# Designing a minibinder against a Flavobacteriaceae DUF11 domain-containing protein

Our starting design is a 67-residue minibinder with three helices, and it has no reliably predicted position on its target, a DUF11 domain-containing protein from Flavobacteriaceae. Every structure and outcome here is a computed prediction, untested by experiment.

Target sequence: MKRITLVMLVCLATLCSYGQQSLELKIKKSSDLPITAQEHLYLIEITNISNSPKDFTIVTSDQVCNGIAQNKQIHLKRQVLNSQKTQTIESGTVGANSSLDFFVKISRDATTPLGKWNCTEVKVLSGNNNNISNSLIIKSLVPDPQNFN

Starting binder: NDFFFAIDEDDDETERELLRKFYRQQKRNMERYLQRAEQEGGDGGDPQIILDEYQYELILLEAALQQ

Predicted complex (target, then binder):
């Protein structure tokens, strides 16, 4: 009896940890500009699959591009914009069983090294800095004709 | 992370696979852009300039895949 109860409590604790993701991210529209363009916009949808409103903070970060040499990877500039592209945003609230859109802009300037890759992770955190969503990975190439020849 | 690459440590082969994916995607994007430009006038900027940029990048990607 007590050993079975202890195992059930441990199992419930692990299931509760997995069940705390209540926001789902997906790329609604990827950039369809040529890779030679200096700026690319990705339309992201947050869906709240829970029955209560959720506050969130949007986090973007560099991630290692798996299978690419480290010396071929580079940081690219990132900006998170509202769905109208009029303001930079960092956080928001999505109502129960509702969706919100935002953009992630990936950009570079003319001095950015060529022939490099970037992998950007996009996720959202709760007010307690807990992950409350899946992660998205955006892969970008900065082309260099001489490295390709 | 891409689901293709958990076990492959050959950086040149992995980069080449990503380049092939980008080539195919950009070719489809160019075709889709042309279709929209015929119907609605494009998604942003002068359509001929955008088409020229696509064609230039496809040449670059093709050259990279042949190395």
């Amino acid at each position: 009896m007590k050993r079975i109860t202890l195992v059930m409590l441990v199992c419930l604790a692990t299931l509760c940890s997995y069940g705390q993701q209540s926001l789902e991210l997906k790329i609604k529209k990827s950039s369809d500009l040529p890779i030679t363009a200096q700026e690319h916009l990705y339309l992201i949808e947050i869906t709240n699959i829970s029955n209560s409103p959720k506050d969130f903070t949007i986090v973007t970060s560099d991630q290692v591009c798996n299978g690419i040499a480290q010396n071929k990877q580079i940081h690219l500039k990132r900006q998170v914009l509202n769905s109208q592209k009029t303001q930079t945003i960092e956080s928001g609230t999505v109502g129960a069983n509702s969706s919100l859109d935002f953009f992630v802009k990936i950009s570079r300037d003319a001095t950015t090294p060529l022939g490099k890759w970037n992998c950007t992770e996009v996720k959202v955190l709760s007010g307690n800095n807990n992950n409350i969503s899946n992660s998205l990975i955006i892969k970008s190439l900065v082309p260099d004709p001489q490295n390709f020849n | 992370n891409d689901f293709f690459f958990a076990i492959d440590e050959d950086d040149d082969e992995t980069e080449r696979e990503l380049l092939r994916k980008f080539y195919r995607q950009q070719k489809r994007n160019m075709e889709r852009y042309l279709q929209r430009a015929e119907q609605e006038g494009g998604d942003g900027g002068d359509p001929q300039i955008i088409l020229d940029e696509y064609q230039y990048e496809l040449i670059l990607l093709e050259a990279a895949l042949q190395q």

Each design adds mutations to the baseline, the best binder so far. Mutated residues always belong to the binder.

## 1. D2S, D11N and E15I

Problem: D2 and D11 lie in helix 1 and E15 in helix 2, with no dependable contacts. Would D2S, D11N and E15I change how the binder binds?

Solution: Yes, it is predicted to bind more weakly. Removing these negative charges yields no settled position, so contacts cannot explain the decline. We keep the starting design.

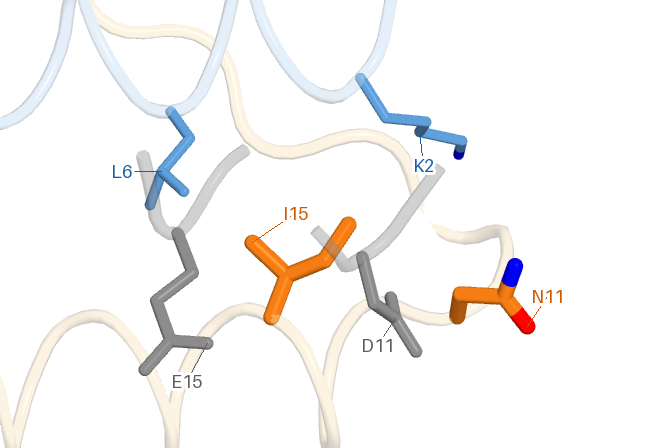
E15I and D11N near target K2 and L6, with the old binder overlaid on the new pose; old side chains are gray, new ones orange and target residues blue. Throughout, dashed lines are the polar contacts of just the one model drawn; some don't hold up in repeat predictions, and the text doesn't count them.

## 2. E57S and L60Y

Problem: E57 and L60, in helix 3, also lack dependable contacts. How would a binder carrying E57S and L60Y fare?

Solution: Far better, the prediction says, and it becomes the baseline. S57 rests against the target's I35 and hydrogen-bonds to its backbone, while Y60 lies against target P143, D144 and F148. A small serine may let the helix approach closely, and a tyrosine ring suits proline and phenylalanine surfaces. We cannot divide the credit between them.

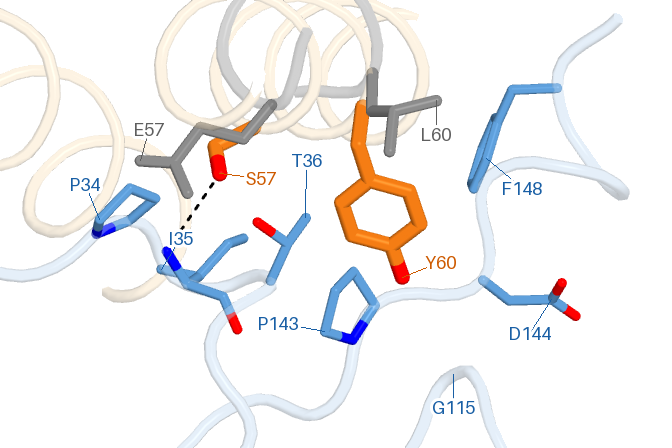
L60Y and E57S among target P34, I35, T36, P143, D144 and F148.

## 3. L19F and A63W

Problem: L19 in helix 2 touches the target's W117, and A63 in helix 3 its F148. Would you expect L19F and A63W to destabilise the complex?

Solution: No, predicted stability stays about the same. F19 keeps target W117 and reaches L141, while W63 still meets F148. There seems to be room for larger rings but little reward, and the baseline stands.

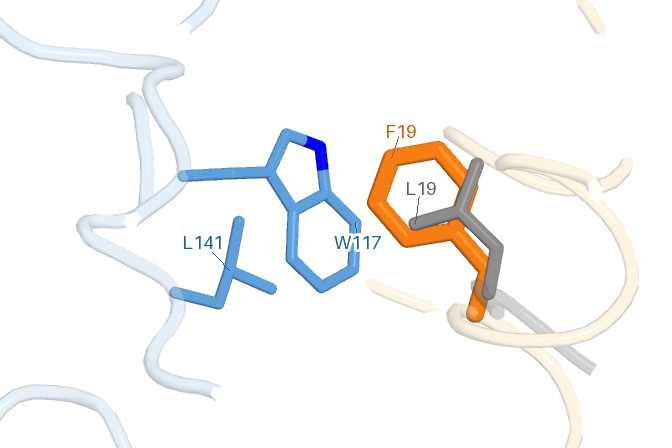
L19F beside target W117 and L141.

## 4. D11Q and A64Y

Problem: D11 grazes the target's N66, and A64 in helix 3 sits against its F148. True or false: D11Q and A64Y would cost some binding.

Solution: True, and the predicted loss is large. Q11 makes fuller contact with target N66, but Y64 only brushes N147 and F148. A bulky ring may fit poorly where alanine sat, though the lost charge at 11 could also matter. Neither mutation is kept.

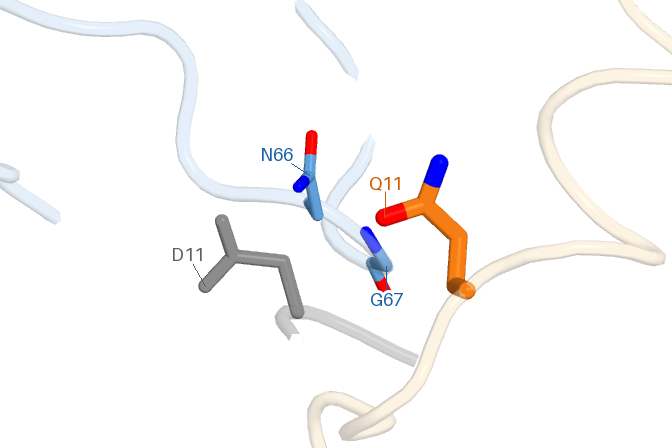
D11Q near target N66 and G67, with the old binder overlaid on the new pose.

## 5. L18F, N29S and S57A

Problem: In helix 2, L18 contacts the target's W117 and K139, and N29 its D32. S57 hydrogen-bonds to the backbone of target I35. Predict the effect of L18F, N29S and S57A on complex formation.

Solution: It is predicted to be strongly disfavoured, and the binder no longer has a reliable position. Alanine lacks serine's hydrogen-bonding hydroxyl, which makes S57A a plausible cause, but either other mutation could contribute. The baseline stays.

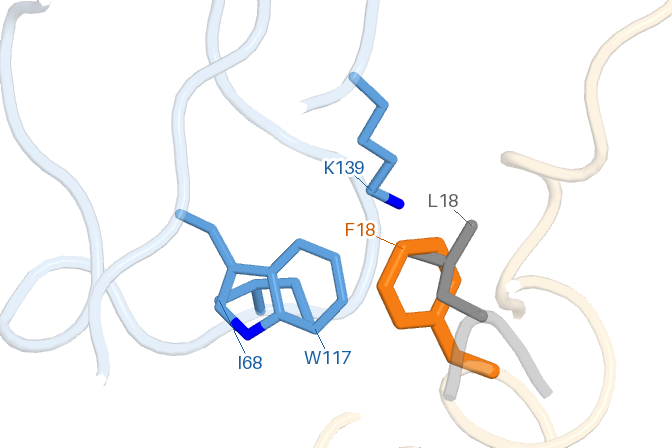
L18F with target I68, W117 and K139.

## 6. L18Y and Y54F

Problem: L18 lies against the target's W117 and K139. Y54 in helix 3 covers target L33 and P34 and hydrogen-bonds to the D32 backbone. Would L18Y and Y54F alter binding?

Solution: No, predicted binding is essentially unchanged, so we keep the baseline. Y18 retains leucine's partners, adds target I68 and bonds to the N66 backbone. F54 keeps its ring contacts without the hydrogen bond, and the binder's N29 gains a bond to the target's S31 backbone. Evidently position 18 can accommodate a ring.

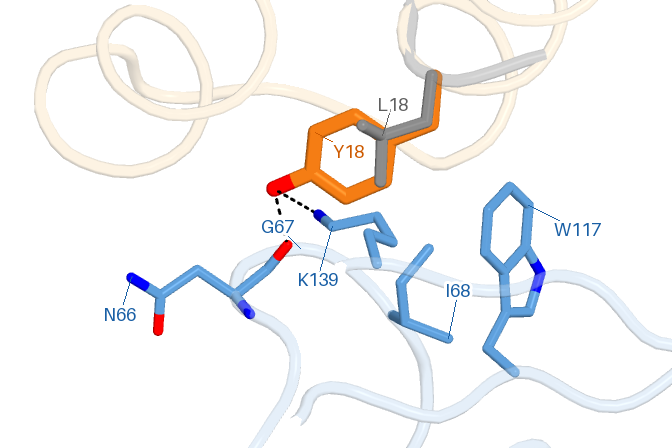
L18Y among target N66, G67, I68, W117 and K139.

## 7. F22W and E53D

Problem: F22 in helix 2 nestles against the target's I35, W117 and L141. E53 in helix 3 touches target P34 and hydrogen-bonds to T36. How would a binder with F22W and E53D compare?

Solution: It is expected to do far worse, and is dropped. The binder shifts, W22 trades target L141 for K139, and D53 keeps P34 but loses the bond to T36. Tryptophan may be too large, aspartate too short, or both: even conservative substitutions change reach.

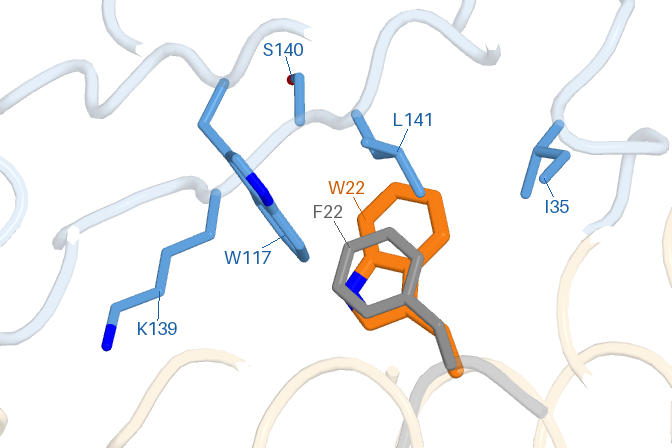
F22W with target I35, W117, K139, S140 and L141.

## 8. D8M, Y54F and A64Q

Problem: D8 in helix 1 has no lasting contact. Y54 engages the target's D32, L33 and P34, and A64 touches its F148. Should D8M, Y54F and A64Q destabilise the complex?

Solution: No, the complex is predicted to be stabilised, and all three enter the baseline. Q64 hydrogen-bonds to the target's N147 backbone, F54 keeps L33 and P34, and M8 finds no steady partner. The binder's N29 again bonds to the target's S31 backbone, and its Y56 gains contact with F148. Glutamine's flexible, polar side chain may suit this loop better than the tyrosine of design 4, though neither is tested alone.

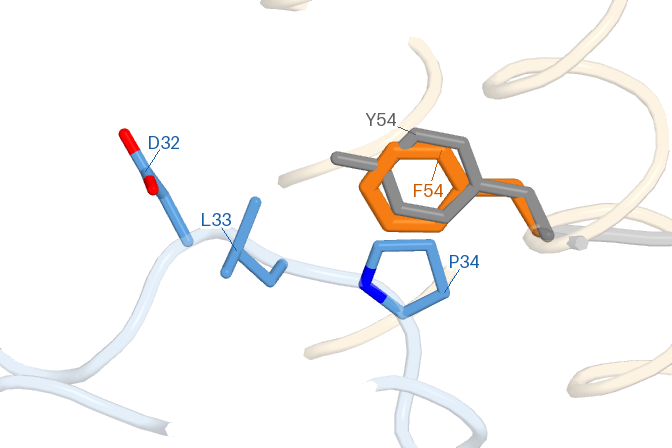
Y54F beside target D32, L33 and P34.

## 9. F5Y, D11E and Y56F

Problem: F5 in helix 1 has no steady partner, D11 skims the target's N66, and Y56 in helix 3 lies against its T36, P145 and F148. True or false: F5Y, D11E and Y56F would sacrifice binding.

Solution: False; predicted binding is retained, and so is the baseline. F56 keeps the same partners, suggesting that the ring does the work. Y5 and E11 make no lasting contact, and the binder's E15 loses touch with target I68 at no evident cost.

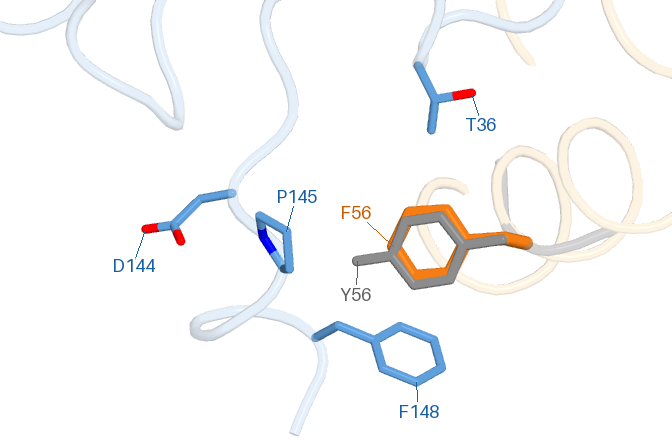
Y56F with target T36, D144, P145 and F148.

## 10. F4Y and F5Y

Problem: Neither F4 nor F5, in helix 1, consistently touches the target. What do F4Y and F5Y do to complex formation?

Solution: They are predicted to leave it unaffected. The tyrosines also stay clear of the target, so their hydroxyls presumably have nothing there to bond with. Neither is adopted.

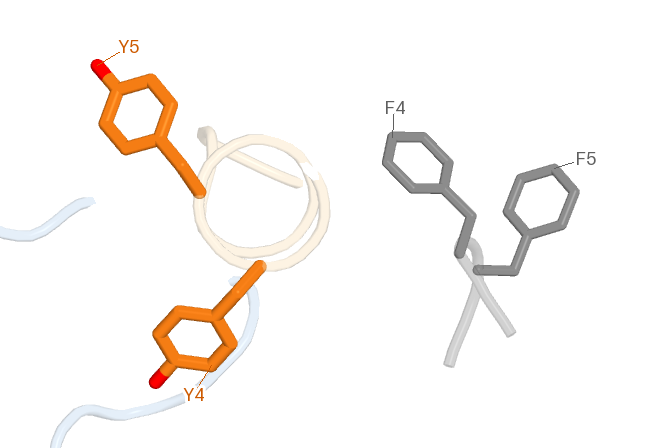
F4Y and F5Y, with the old binder overlaid on the new pose and no target residue near enough to draw.

## 11. Y56F and A63S

Problem: Y56 meets the target's T36, P145 and F148, while A63 now only grazes F148. Would Y56F and A63S make the binder bind differently?

Solution: No, modelled binding is much the same. F56 preserves the ring contacts, and S63 settles against target F148. The hydroxyl at 56 again looks dispensable. The baseline remains.

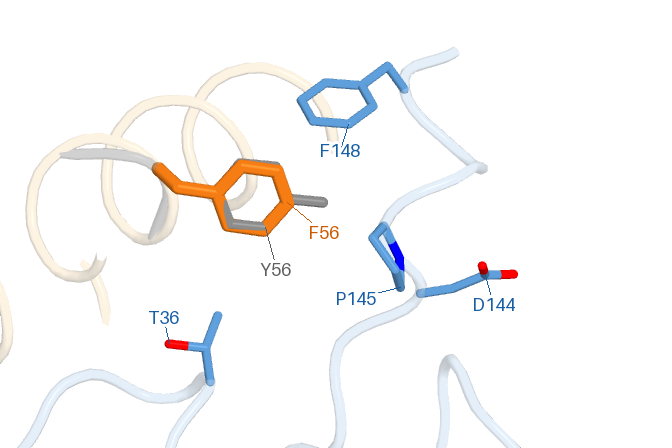
Y56F beside target T36, D144, P145 and F148.

## 12. F5Y and A63S

Problem: F5 makes no regular contact, and A63 lightly touches the target's F148. Were the binder to carry F5Y and A63S, how would it fare?

Solution: It is predicted to be on par with the baseline, which we keep. Neither Y5 nor S63 holds a contact. Serine meets target F148 in design 11 but not here, with the same outcome, so that contact is probably marginal.

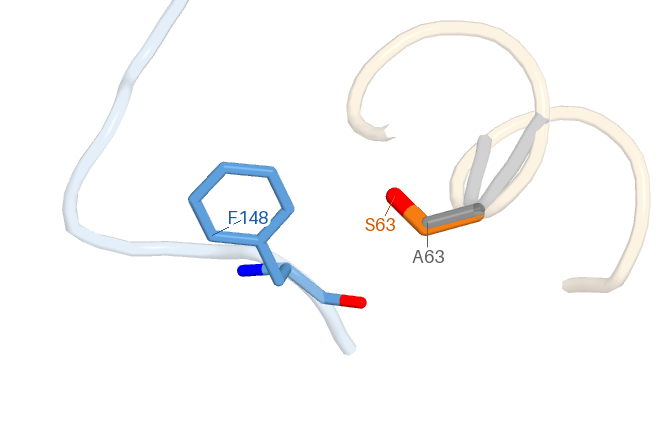
A63S near target F148.

## 13. F5Y, R16Q and Y56F

Problem: F5 and helix 2's R16 have no steady partners, whereas Y56 contacts the target's T36, P145 and F148. Would you expect F5Y, R16Q and Y56F to destabilise the complex?

Solution: No, computed stability holds level, and the baseline is unchanged. Y5 and Q16 stay out of the interface, and F56 keeps its partners. The binder's Q67 gains a hydrogen bond to the target's F148 backbone, a reminder that an extra bond need not bring an improvement.

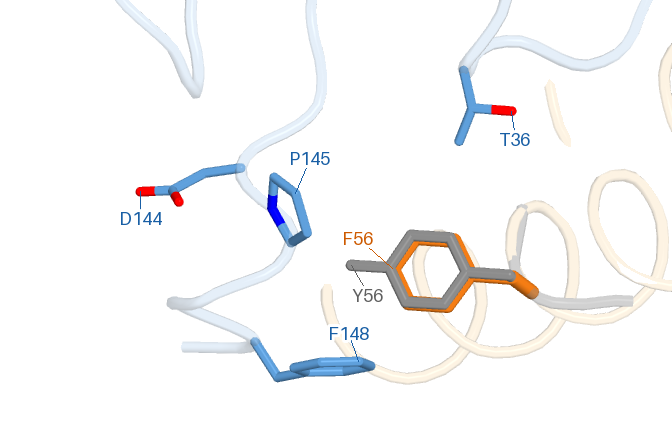
Y56F among target T36, D144, P145 and F148.

## 14. Q25A, F54L and Y56M

Problem: Q25 in helix 2 brushes the target's S30 and S31. F54 covers target L33 and P34, and Y56 meets T36, P145 and F148. True or false: Q25A, F54L and Y56M would cost binding.

Solution: True, predicted binding falls, and we discard the design. L54 keeps only target P34, while A25 and M56 hold no contact. The binder's E15 also loses target I68, and its N29 loses the bond to S31. Broad, flat rings probably cover these proline-bearing loops better than leucine or methionine can, although Q25A may share the blame.

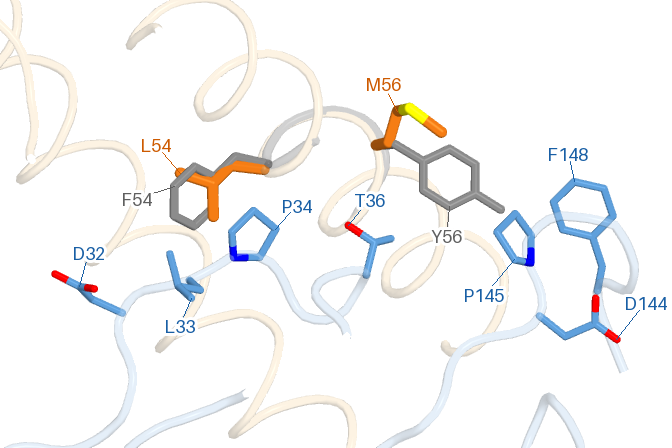
F54L and Y56M with target L33, P34, T36, P145 and F148.

## 15. D11E and Y56F

Problem: D11 just reaches the target's N66, and Y56 rests against its T36, P145 and F148. Predict how D11E and Y56F affect complex formation.

Solution: No real effect is predicted, so the baseline stays. E11 loses the faint contact, and F56 keeps tyrosine's partners. Set beside design 14, this supports a preference for a ring at 56.

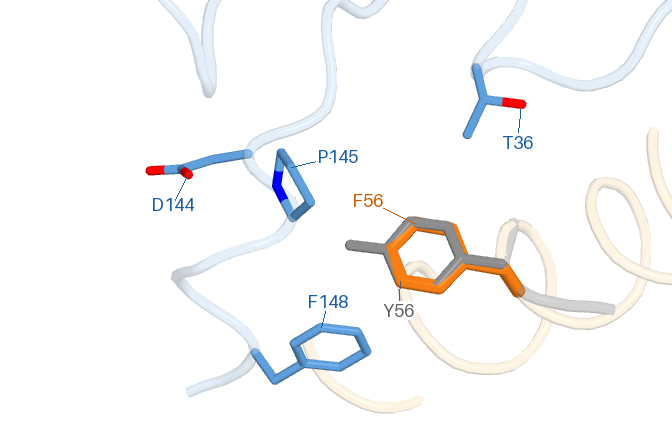
Y56F next to target T36, D144, P145 and F148.

## 16. E15Y and F54K

Problem: E15 forms a salt bridge with the target's K72, hydrogen-bonds to W117, touches I68 and W117, and bonds backbone to backbone with G67. F54 lies over target L33 and P34. Would E15Y and F54K change binding?

Solution: Yes, it is predicted to be far weaker, with no dependable placement for the binder. Tyrosine cannot replace glutamate's charge pairing, and lysine brings a charge to a nonpolar patch. Either could explain the loss, and neither is kept.

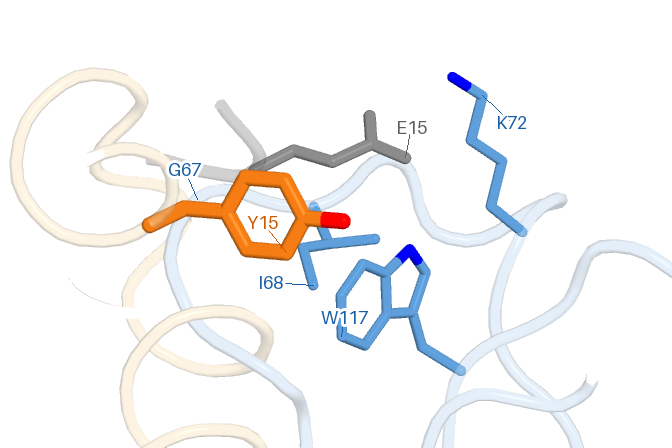
E15Y with target G67, I68, K72 and W117, the variant overlaid on the earlier design's pose.

## 17. F4Y, F5Y and A63S

Problem: F4 and F5 lack steady contacts, and A63 skims the target's F148. How would F4Y, F5Y and A63S fare together?

Solution: The prediction puts them level with the baseline, which stands. The tyrosines find no partners, and S63 only brushes target N147, F148 and N149. The binder's D11 gains a salt bridge to target K139 without apparent benefit. These mutated positions seem peripheral.

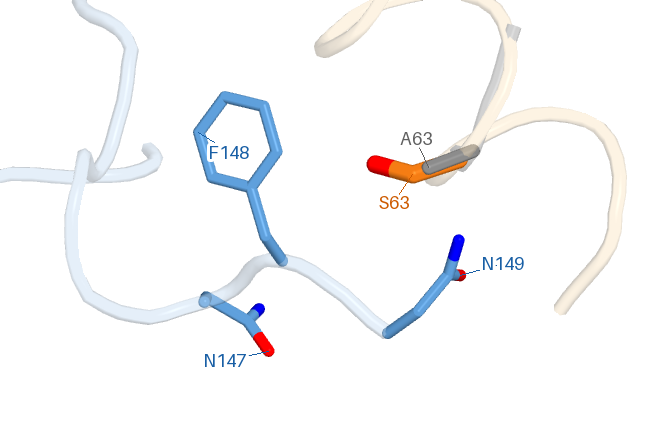
A63S near target N147, F148 and N149.

## What this target wants from a binder

The best binder is design 8, which carries D8M, Y54F, E57S, L60Y and A64Q. It is predicted to bind far better than the starting design, through a well-defined interface.

Final binder: NDFFFAIMEDDDETERELLRKFYRQQKRNMERYLQRAEQEGGDGGDPQIILDEFQYSLIYLEAQLQQ

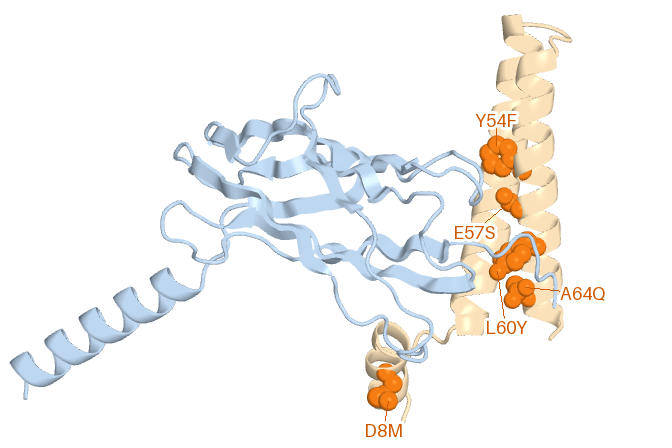
The final complex, with the target pale blue, the binder pale orange and side chains that differ from the start as orange spheres.

Helices 2 and 3 carry the interface. Because mutations come in groups, the needs of individual positions are inferences.

Along helix 2, the predictions favour hydrophobic side chains against the target's strands: L18, L19 and F22 gather around target W117, with F22 also reaching K139, S140 and L141. Polar residues flank them. Binder E15 and the nearby loop's E13 pair with target K72 and K139 respectively, while binder Q26 bonds to the backbone of target L33 and I35, and N29 to that of S31.

Along helix 3, they favour aromatic rings against the target's loops: F54 on target L33 and P34, Y56 or phenylalanine on T36, P145 and F148, and Y60 on P143, D144 and F148, with a bond to the D144 backbone. Binder L61 adds nonpolar contact with target I35. Well-placed polar groups complete the fit, with a small S57 bonding to the target's I35 backbone, a longer E53 reaching T36, and Q64 reaching the N147 backbone.

The predictions argue against removing the charge at binder position 15, enlarging F22, shortening E53, replacing the rings at 54 and 56 with non-aromatic side chains, removing the hydroxyl at 57, or putting a bulky ring at 64. The substitutions tried at 4, 5, 16, 19 and 63 are tolerated but bring no predicted gain.